# A minibinder against DNA gyrase inhibitor

This site on DNA gyrase inhibitor poses a problem of mixed chemistry. A helix bearing aromatic, aliphatic and charged side chains lies beside loops rich in polar groups. A binder has to cover the nonpolar surface while accommodating groups that would otherwise bond to water.

Target sequence: MALLIVERPAKKLVSYRVVGPYQESIHSGFQQLMKWAARHHQPQNEWLTWFHDNPDTTPAEALRADPSVCVADNFILDDAEGLTLQTLPGGTYAAYHTTITDGNFEKAWREFYSQLLASTSYRPDGKACFEHYLSDGSKNGIWEVVFYQSVEKIPAIR

Starting minibinder: MRRRGTLEDFDRDDMASLIMSVYRFVEGDPSDEELEARLRRIADRYLEERGFTPEEREELWRRLLRRFRAYLRR

Co-folded model of the target and the binder:
Amino acid sequence: MALLIVERPAKKLVSYRVVGPYQESIHSGFQQLMKWAARHHQPQNEWLTWFHDNPDTTPAEALRADPSVCVADNFILDDAEGLTLQTLPGGTYAAYHTTITDGNFEKAWREFYSQLLASTSYRPDGKACFEHYLSDGSKNGIWEVVFYQSVEKIPAIR
Amino acid sequence: MRRRGTLEDFDRDDMASLIMSVYRFVEGDPSDEELEARLRRIADRYLEERGFTPEEREELWRRLLRRFRAYLRR
């Protein structure tokens, strides 16, 4: 409910890179990733989207994101189907747990950043920004999610 | 083009979101001057897309910049 500061370990990801307007591209990427995961019986339960471009400054047709599933640290990906293996950085994150019922992820992100801006101790450091899905709202429209933004402690003197 | 109507439609959550977006994907250690320039570009796009007039955009920019400079000095 409220913003929390947490430490996360680095996570190995299998990702399907997408490019284009996020509302369309991310869904398409998860469909490809889910087909792969079903064929490979992945037991991982952390599904996320890692965002790489700022919608406020990047044209929608150029927006990059990585629909992803966490895998074991020693996982070996055989090259197939446009998937890649990468590492989500570990470190300090601001975490915002929320439930979205109106499909308005953008409003929820604004609420998260409003709380983070009010923090006197932490600010974003640009390493990673992602949303972790605790439920699959594609059928019922109810998304339980955690927003994550990597942060650094604000120096005492700037 | 969708117009937001009045200046009070641009609230504190909108300002917070724009300020935080300066840092969301930052690489390296940009100067305060570079951070202000990024904020200006983000704000111009955000406000223009929402149909604010040039006069409204300058007023909102002044408010946003004041808050951002206060944030930089924390």
């Amino acid at each position: 409910m409220a913003l929390l500061i947490v430490e996360r370990p680095a996570k190995k990801l299998v990702s399907y890179r997408v490019v284009g307007p996020y509302q369309e591209s991310i869904h398409s990427g998860f469909q490809q990733l889910m087909k792969w995961a079903a064929r490979h019986h992945q037991p991982q339960n952390e599904w996320l989207t890692w965002f790489h471009d700022n919608p406020d400054t990047t044209p929608a047709e150029a927006l990059r994101a990585d629909p992803s599933v966490c895998v074991a640290d020693n996982f070996i990906l055989d090259d197939a189907e446009g998937l890649t293996l990468q590492t989500l950085p570990g470190g300090t994150y601001a975490a915002y747990h929320t439930t979205i019922t109106d499909g308005n992820f953008e409003k929820a992100w604004r609420e998260f950043y409003s709380q983070l801006l009010a923090s006197t101790s932490y600010r974003p450091d640009g390493k990673a920004c992602f949303e972790h899905y605790l439920s699959d709202g594609s059928k019922n429209g109810i998304w339980e999610v955690v927003f994550y933004q990597s942060v650094e402690k604000i120096p005492a003197i700037r | 083009m969708r117009r937001r109507g009045t200046l009070e439609d641009f609230d504190r959550d909108d300002m917070a979101s724009l300020i935080m977006s300066v840092y969301r994907f930052v690489e390296g250690d940009p100067s305060d001057e570079e951070l202000e320039a990024r904020l200006r570009r983000i704000a111009d796009r955000y406000l223009e897309e929402r149909g604010f007039t040039p006069e409204e955009r300058e007023e909102l920019w002044r408010r946003l910049l004041r808050r951002f400079r206060a944030y930089l000095r924390r």

The structures and the changes in binding described here were all predicted, and none was measured.

At the start, the binder's first helix lay against target R110, Y113, S114 and L117, and the loop after it reached target F51 to N54. The second helix met the target loop around D56, and the third ended near target L117. Each trial altered the current lead, the best design up to that point, and was compared with it.

## The first helix and its flanking loops

Trial 1 made the change V26I and ranked better. In the loop after the first helix, valine had only grazed target D125 and G126, whereas isoleucine rested against D125. Its extra carbon probably closed a small gap. This variant became the current lead.

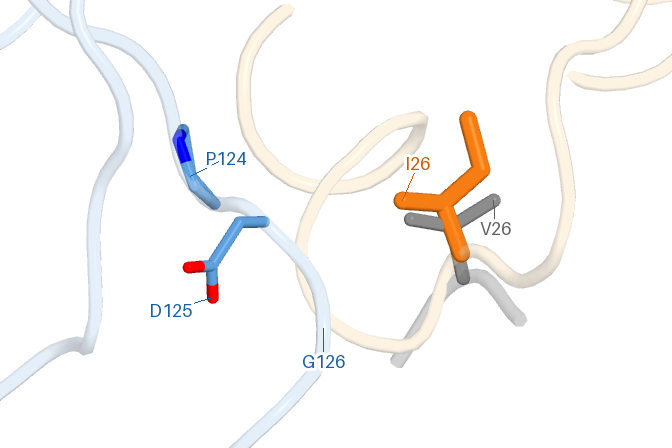
V26I beside target P124, D125 and G126, with the old side chain in gray, the new one in orange and target residues in blue. These views use one predicted model apiece and draw its polar contacts as dashes; the text counts only contacts that most of the models share.

Trial 2 combined A16M with R74N, and the predicted effect was negative. In the first helix, alanine had sat against target S114 and L117; methionine met L117 and A118 instead. The binder's terminal residue moved from target T120 to I157, and binder I26 lost target D125. Methionine may have been too long for its place, but either change could have been responsible.

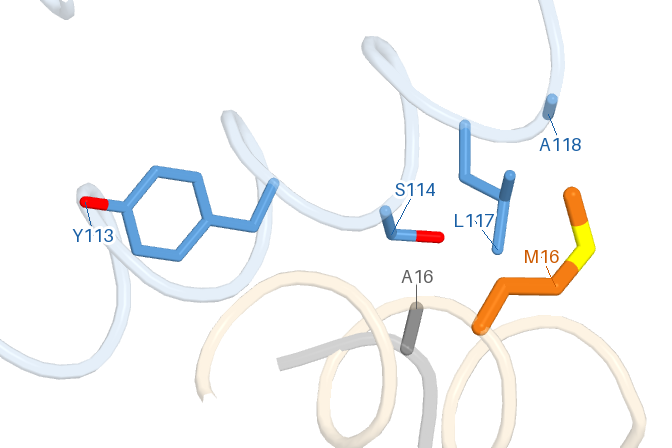
A16M beside target Y113, S114, L117 and A118.

Trial 3, M20Q with I26P, ranked far worse. The model could not place this binder reliably. Binder M20 had extended from the first helix into a nonpolar patch formed by target Y113, L116, L117 and P124, where a polar amide would plausibly be costly to bury. Proline may also have distorted the loop beside target D125.

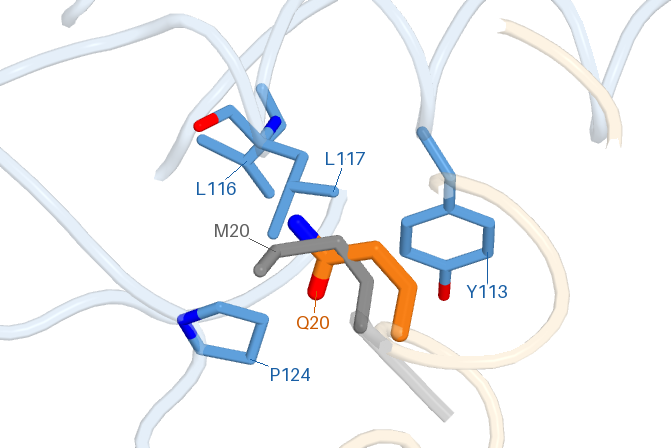
M20Q with target Y113, L116, L117 and P124.

In trial 4, I26Y was predicted to weaken binding. Tyrosine lay against target G126 as well as D125, and binder F25 and R45 gained contacts, but binder Y23 lost target R123. The larger ring may have displaced its neighbours, so that touching more of the target brought no net benefit.

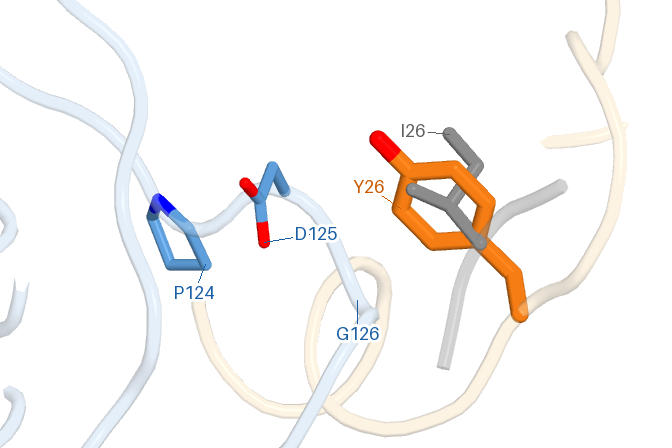
I26Y beside target P124, D125 and G126.

Trial 5 paired L7V with D14N, and the predicted effect was positive. Binder position 7, in the opening loop, had no lasting contact before or after. In the first helix, D14 had formed a salt bridge with target R110, which asparagine merely brushed. The contacts did not explain the gain, although exposed salt bridges often contribute little. Both changes entered the current lead.

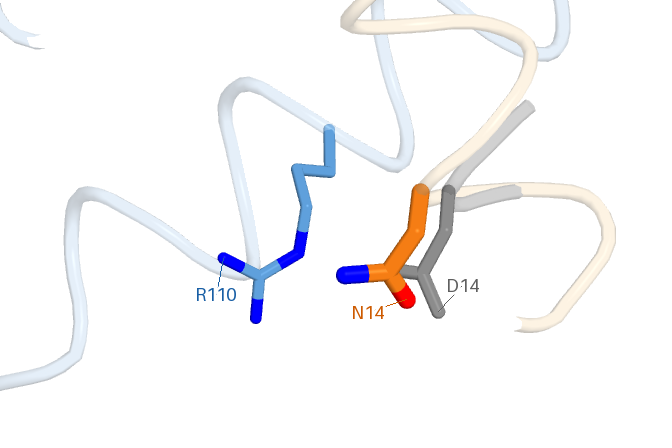
D14N beside target R110.

## The helical face around target Y113

Trial 6 introduced R12E and R24Y, which were expected to hurt greatly. No dependable binding arrangement emerged. Of these first-helix residues, R12 had only skimmed target S114, while R24 had hydrogen-bonded to target N54 and Y113 and lain against Y113 and C129. Losing R24 therefore seemed the likelier cause.

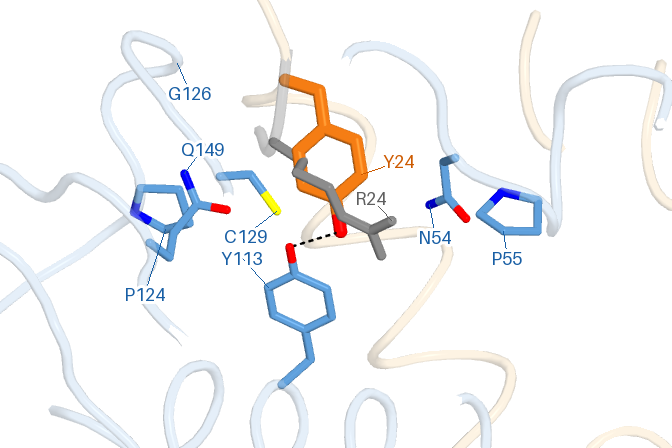
R24Y with target residues including N54, Y113 and C129.

Trial 7 combined A16H with R24Y and ranked far worse. Again the binder's placement was uncertain. The repeated result suggested that a rigid ring could not replace the flexible chain and hydrogen-bonding tip of arginine. Histidine might also have crowded target S114 and L117, however, and neither trial isolated R24Y.

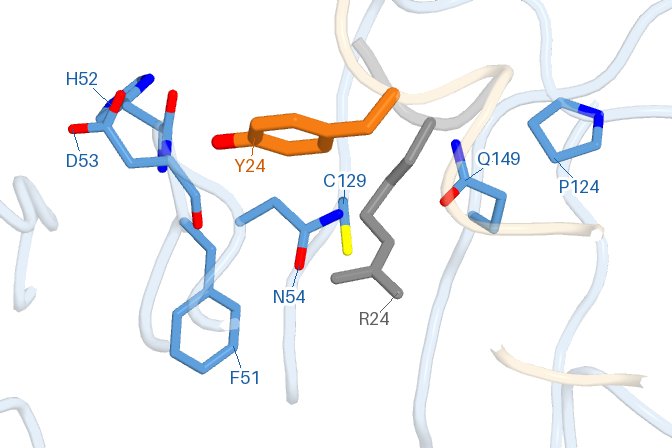
R24Y laid onto the earlier design's pose, with target F51 to N54, P124, C129 and Q149.

In trial 8, A16G alone was predicted to weaken binding sharply. Alanine's methyl group had fitted against target S114 and L117; glycine scarcely reached L117, and binder Y23 lost target R123. Glycine also favors a helix much less than alanine does, so the change probably cost both close packing and helix stability.

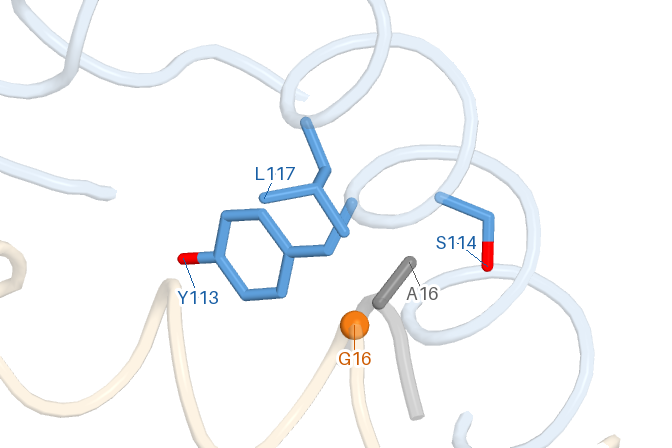
A16G beside target Y113, S114 and L117.

Trial 9, S17Y with F52L, was predicted to strengthen binding. Serine in the first helix had met only target R110. Tyrosine kept that contact, added target Y113 and D56, and hydrogen-bonded to D56. A ring with a hydroxyl tip plausibly suited this space between the target's helix and its acidic loop. Binder loop position 52 made no persistent contact, so S17Y was the likelier contributor, though it was not tested alone. Both changes were kept.

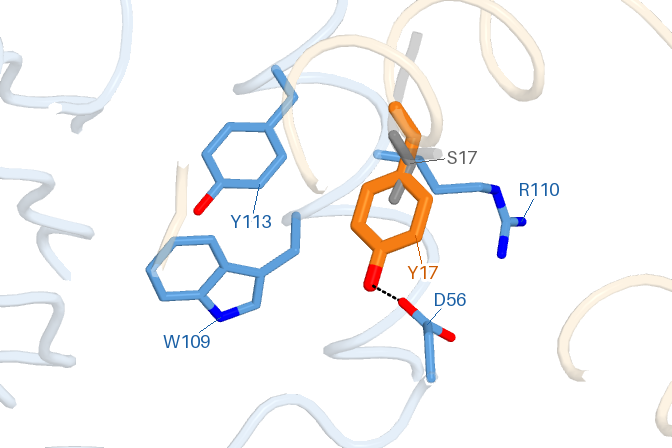
S17Y among target D56, W109, R110 and Y113.

For trial 10, Y17V with I26K, the predicted effect was strongly negative. Valine retained target R110 and Y113 but lost D56 and its hydrogen bond. Lysine stayed against target D125 and formed a salt bridge with target E152, while binder R24 lost target W109 and binder F25 lost target C129. The new charge pair apparently could not offset these losses.

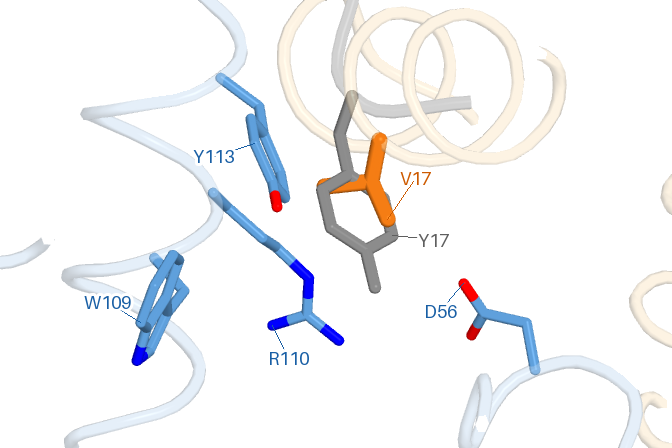
Y17V among target D56, W109, R110 and Y113.

Trial 11 made the changes R12E and R73G and ranked about the same, leaving the current lead in place. Binder position 12 had no stable contact with either charge, and G73, in the third helix, just grazed target I157. This tolerance of R12E pointed further toward R24Y as the trouble in trial 6.

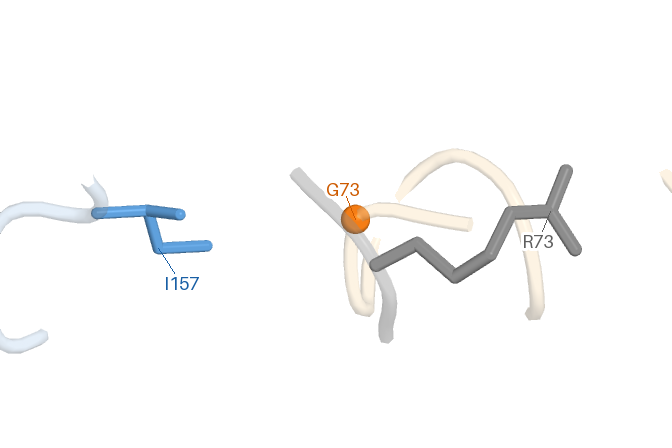
R73G near target I157.

## The target loops around N54 and P124

Trial 12, R24W with I42Y, was expected to hurt badly. Tryptophan still hydrogen-bonded to target Y113 and met N54, but gave up W109 and C129. Next to it, binder F25 lost target F51 and C129. In the second helix, Y42 kept target T57 but lost D56. Bulk at position 24 may have dislodged F25, although I42Y could have shared the blame.

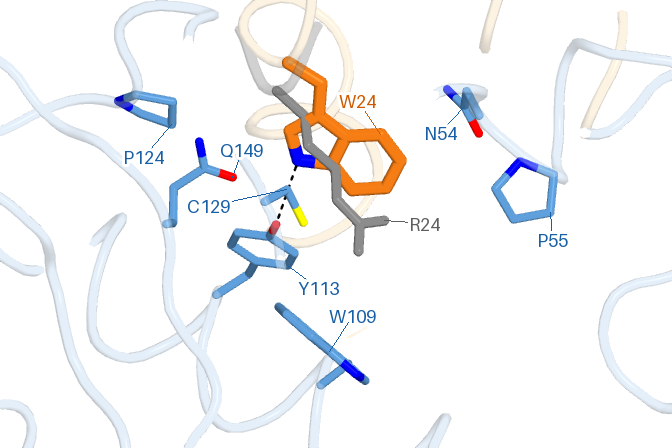
R24W with target residues including N54, W109, Y113 and C129.

Trial 13 paired F25V with R45N and ranked far worse. The binder's loop phenylalanine had spread across target F51, H52, D53, N54 and C129, whereas valine reached only H52. In the second helix, R45 had hydrogen-bonded to the backbone of target P55 and T58; asparagine bonded to that of D56 instead. Binder R24 also lost its hydrogen bond to target Y113. Both replacements were probably too short to hold this loop as before.

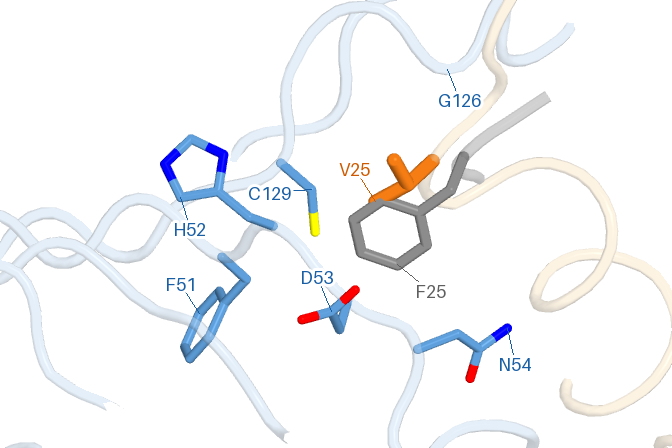
F25V with target F51 to N54, G126 and C129.

In trial 14, Y23V and R50N were predicted to weaken binding greatly. The complex could not be modelled with confidence. In the first helix, Y23 had lain against target R123 and P124, with a backbone hydrogen bond to target G126. R50, in the second helix, had merely sat near the like charge of target R110. Replacing the ring with valine, which is smaller and less suited to helices, was the more plausible cause.

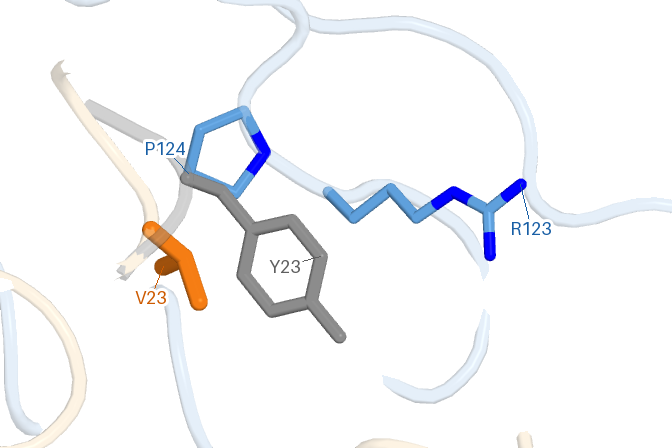
Y23V with target R123 and P124.

## The third helix and the contacts around the first

Trial 15 introduced R62E and L64V, which were expected to help. Neither third-helix position had a lasting target contact before or after. Elsewhere, binder D13 gained contact with target R110, binder I19 with target L117, and binder Y46 with target D56. The helices may have settled differently, but no direct contact explained the result. Both changes joined the current lead.

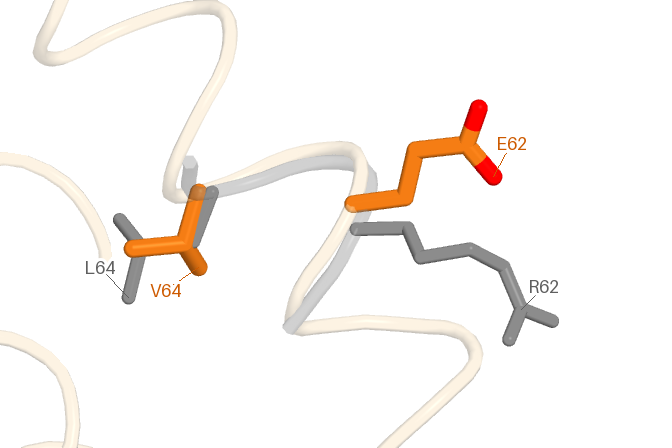
R62E and L64V, with no target residue close enough to be drawn.

Trial 16 combined D13G with A16I, and the predicted effect was strongly negative. In the first helix, D13 had touched target R110 and hydrogen-bonded to target S114; glycine did neither. Isoleucine kept target L117 but also lost S114. Together with the methionine, histidine and glycine variants, this suggested that position 16 offered an alanine-sized space, though only A16G was tested alone.

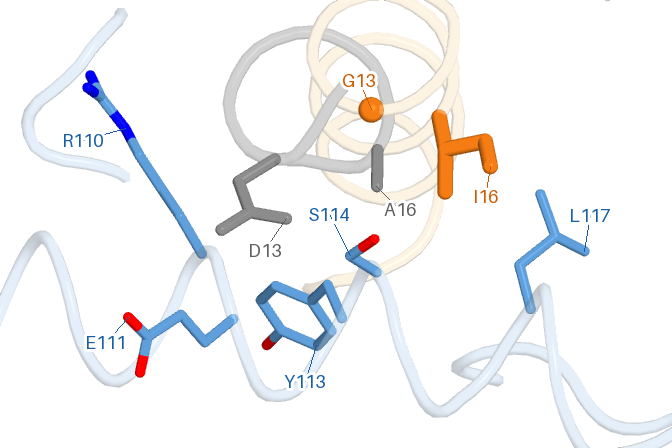
A16I and D13G with target R110, E111, Y113, S114 and L117.

For trial 17, R4K with R73G, the predicted effect was roughly neutral. These positions, in the opening loop and third helix, had no sustained hold on the target in either version, which probably explained their tolerance. Neither change was retained.

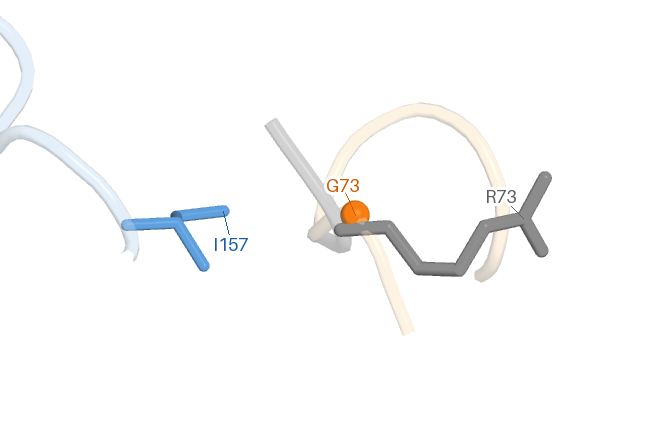
R73G near target I157.

Trial 18, F25S with R73Q, ranked far worse. No trustworthy placement was found. Binder R73 had made no regular contact, so the likelier cause was the loss of the ring covering target F51 to N54 and C129. Serine, like valine earlier, offered much less surface.

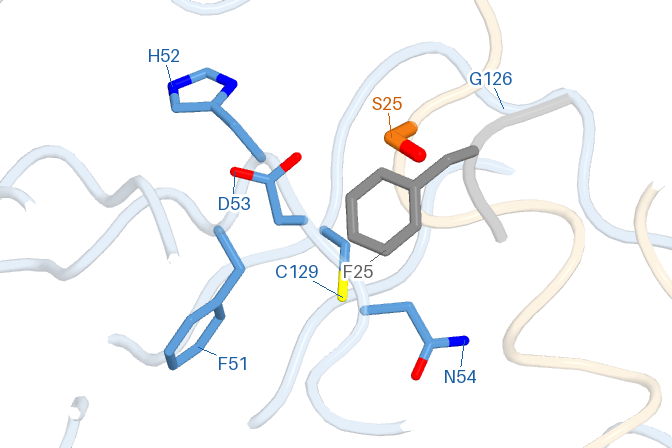
F25S with target F51 to N54, G126 and C129.

In trial 19, Y23W and R74L were predicted to leave binding about unchanged. Tryptophan preserved the contacts with target R123 and P124 and the backbone bond to target G126, suggesting that another aromatic ring could serve here. Leucine gave up the terminal arginine's backbone hydrogen bond and contact with target T120 at no evident net cost. The current lead stood.

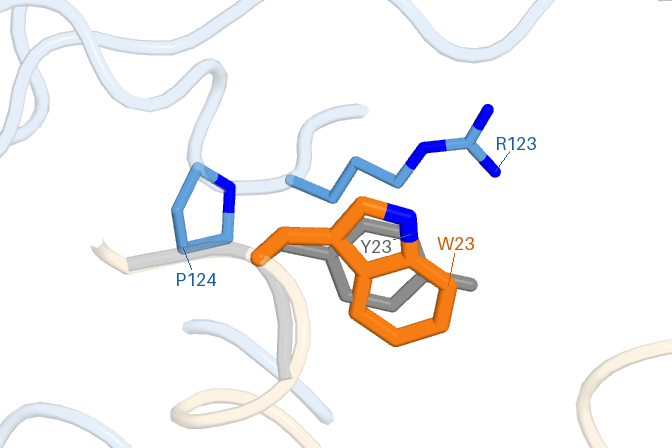
Y23W beside target R123 and P124.

## The interface as a whole

The best design came from trial 15 and carried L7V, D14N, S17Y, V26I, F52L, R62E and L64V. It ranked far better than the start, and its interface was predicted with confidence.

Final sequence: MRRRGTVEDFDRDNMAYLIMSVYRFIEGDPSDEELEARLRRIADRYLEERGLTPEEREELWERVLRRFRAYLRR

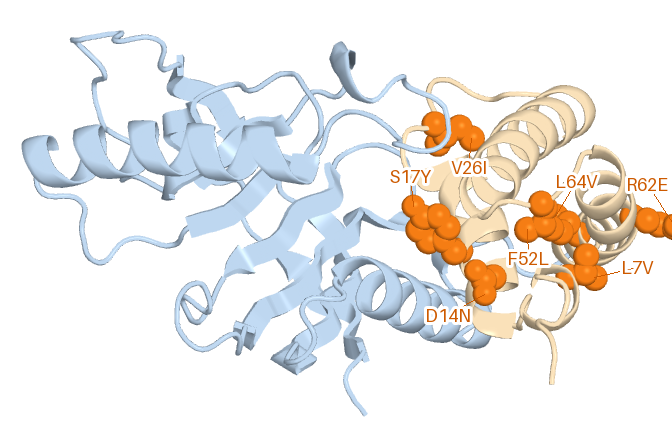
The whole final complex, with the target in pale blue, the binder in pale orange and side chains that differ from the start as orange spheres.

The predictions favored an interface carried by the binder's first helix and the following loop. Against the target helix, they favored alanine at 16 beside target S114 and L117, tyrosine at 17 reaching across to target D56, and nonpolar methionine at 20. Toward the target loops, they favored an aromatic ring at 23, arginine at 24, phenylalanine at 25, and isoleucine over valine or tyrosine at 26. Binder D13 and R45 supplied flanking hydrogen bonds to target S114 and the backbone of target T58. Only positions 16 and 26 were changed alone, so the other preferences were inferred from paired changes.

The predictions argued against glycine or bulk at 16, a polar amide at 20, rings at 24, and small side chains at 23 or 25. They gave little reason to pursue salt bridges for their own sake, and favored side chains sized to fit closely against the target's helix and loops.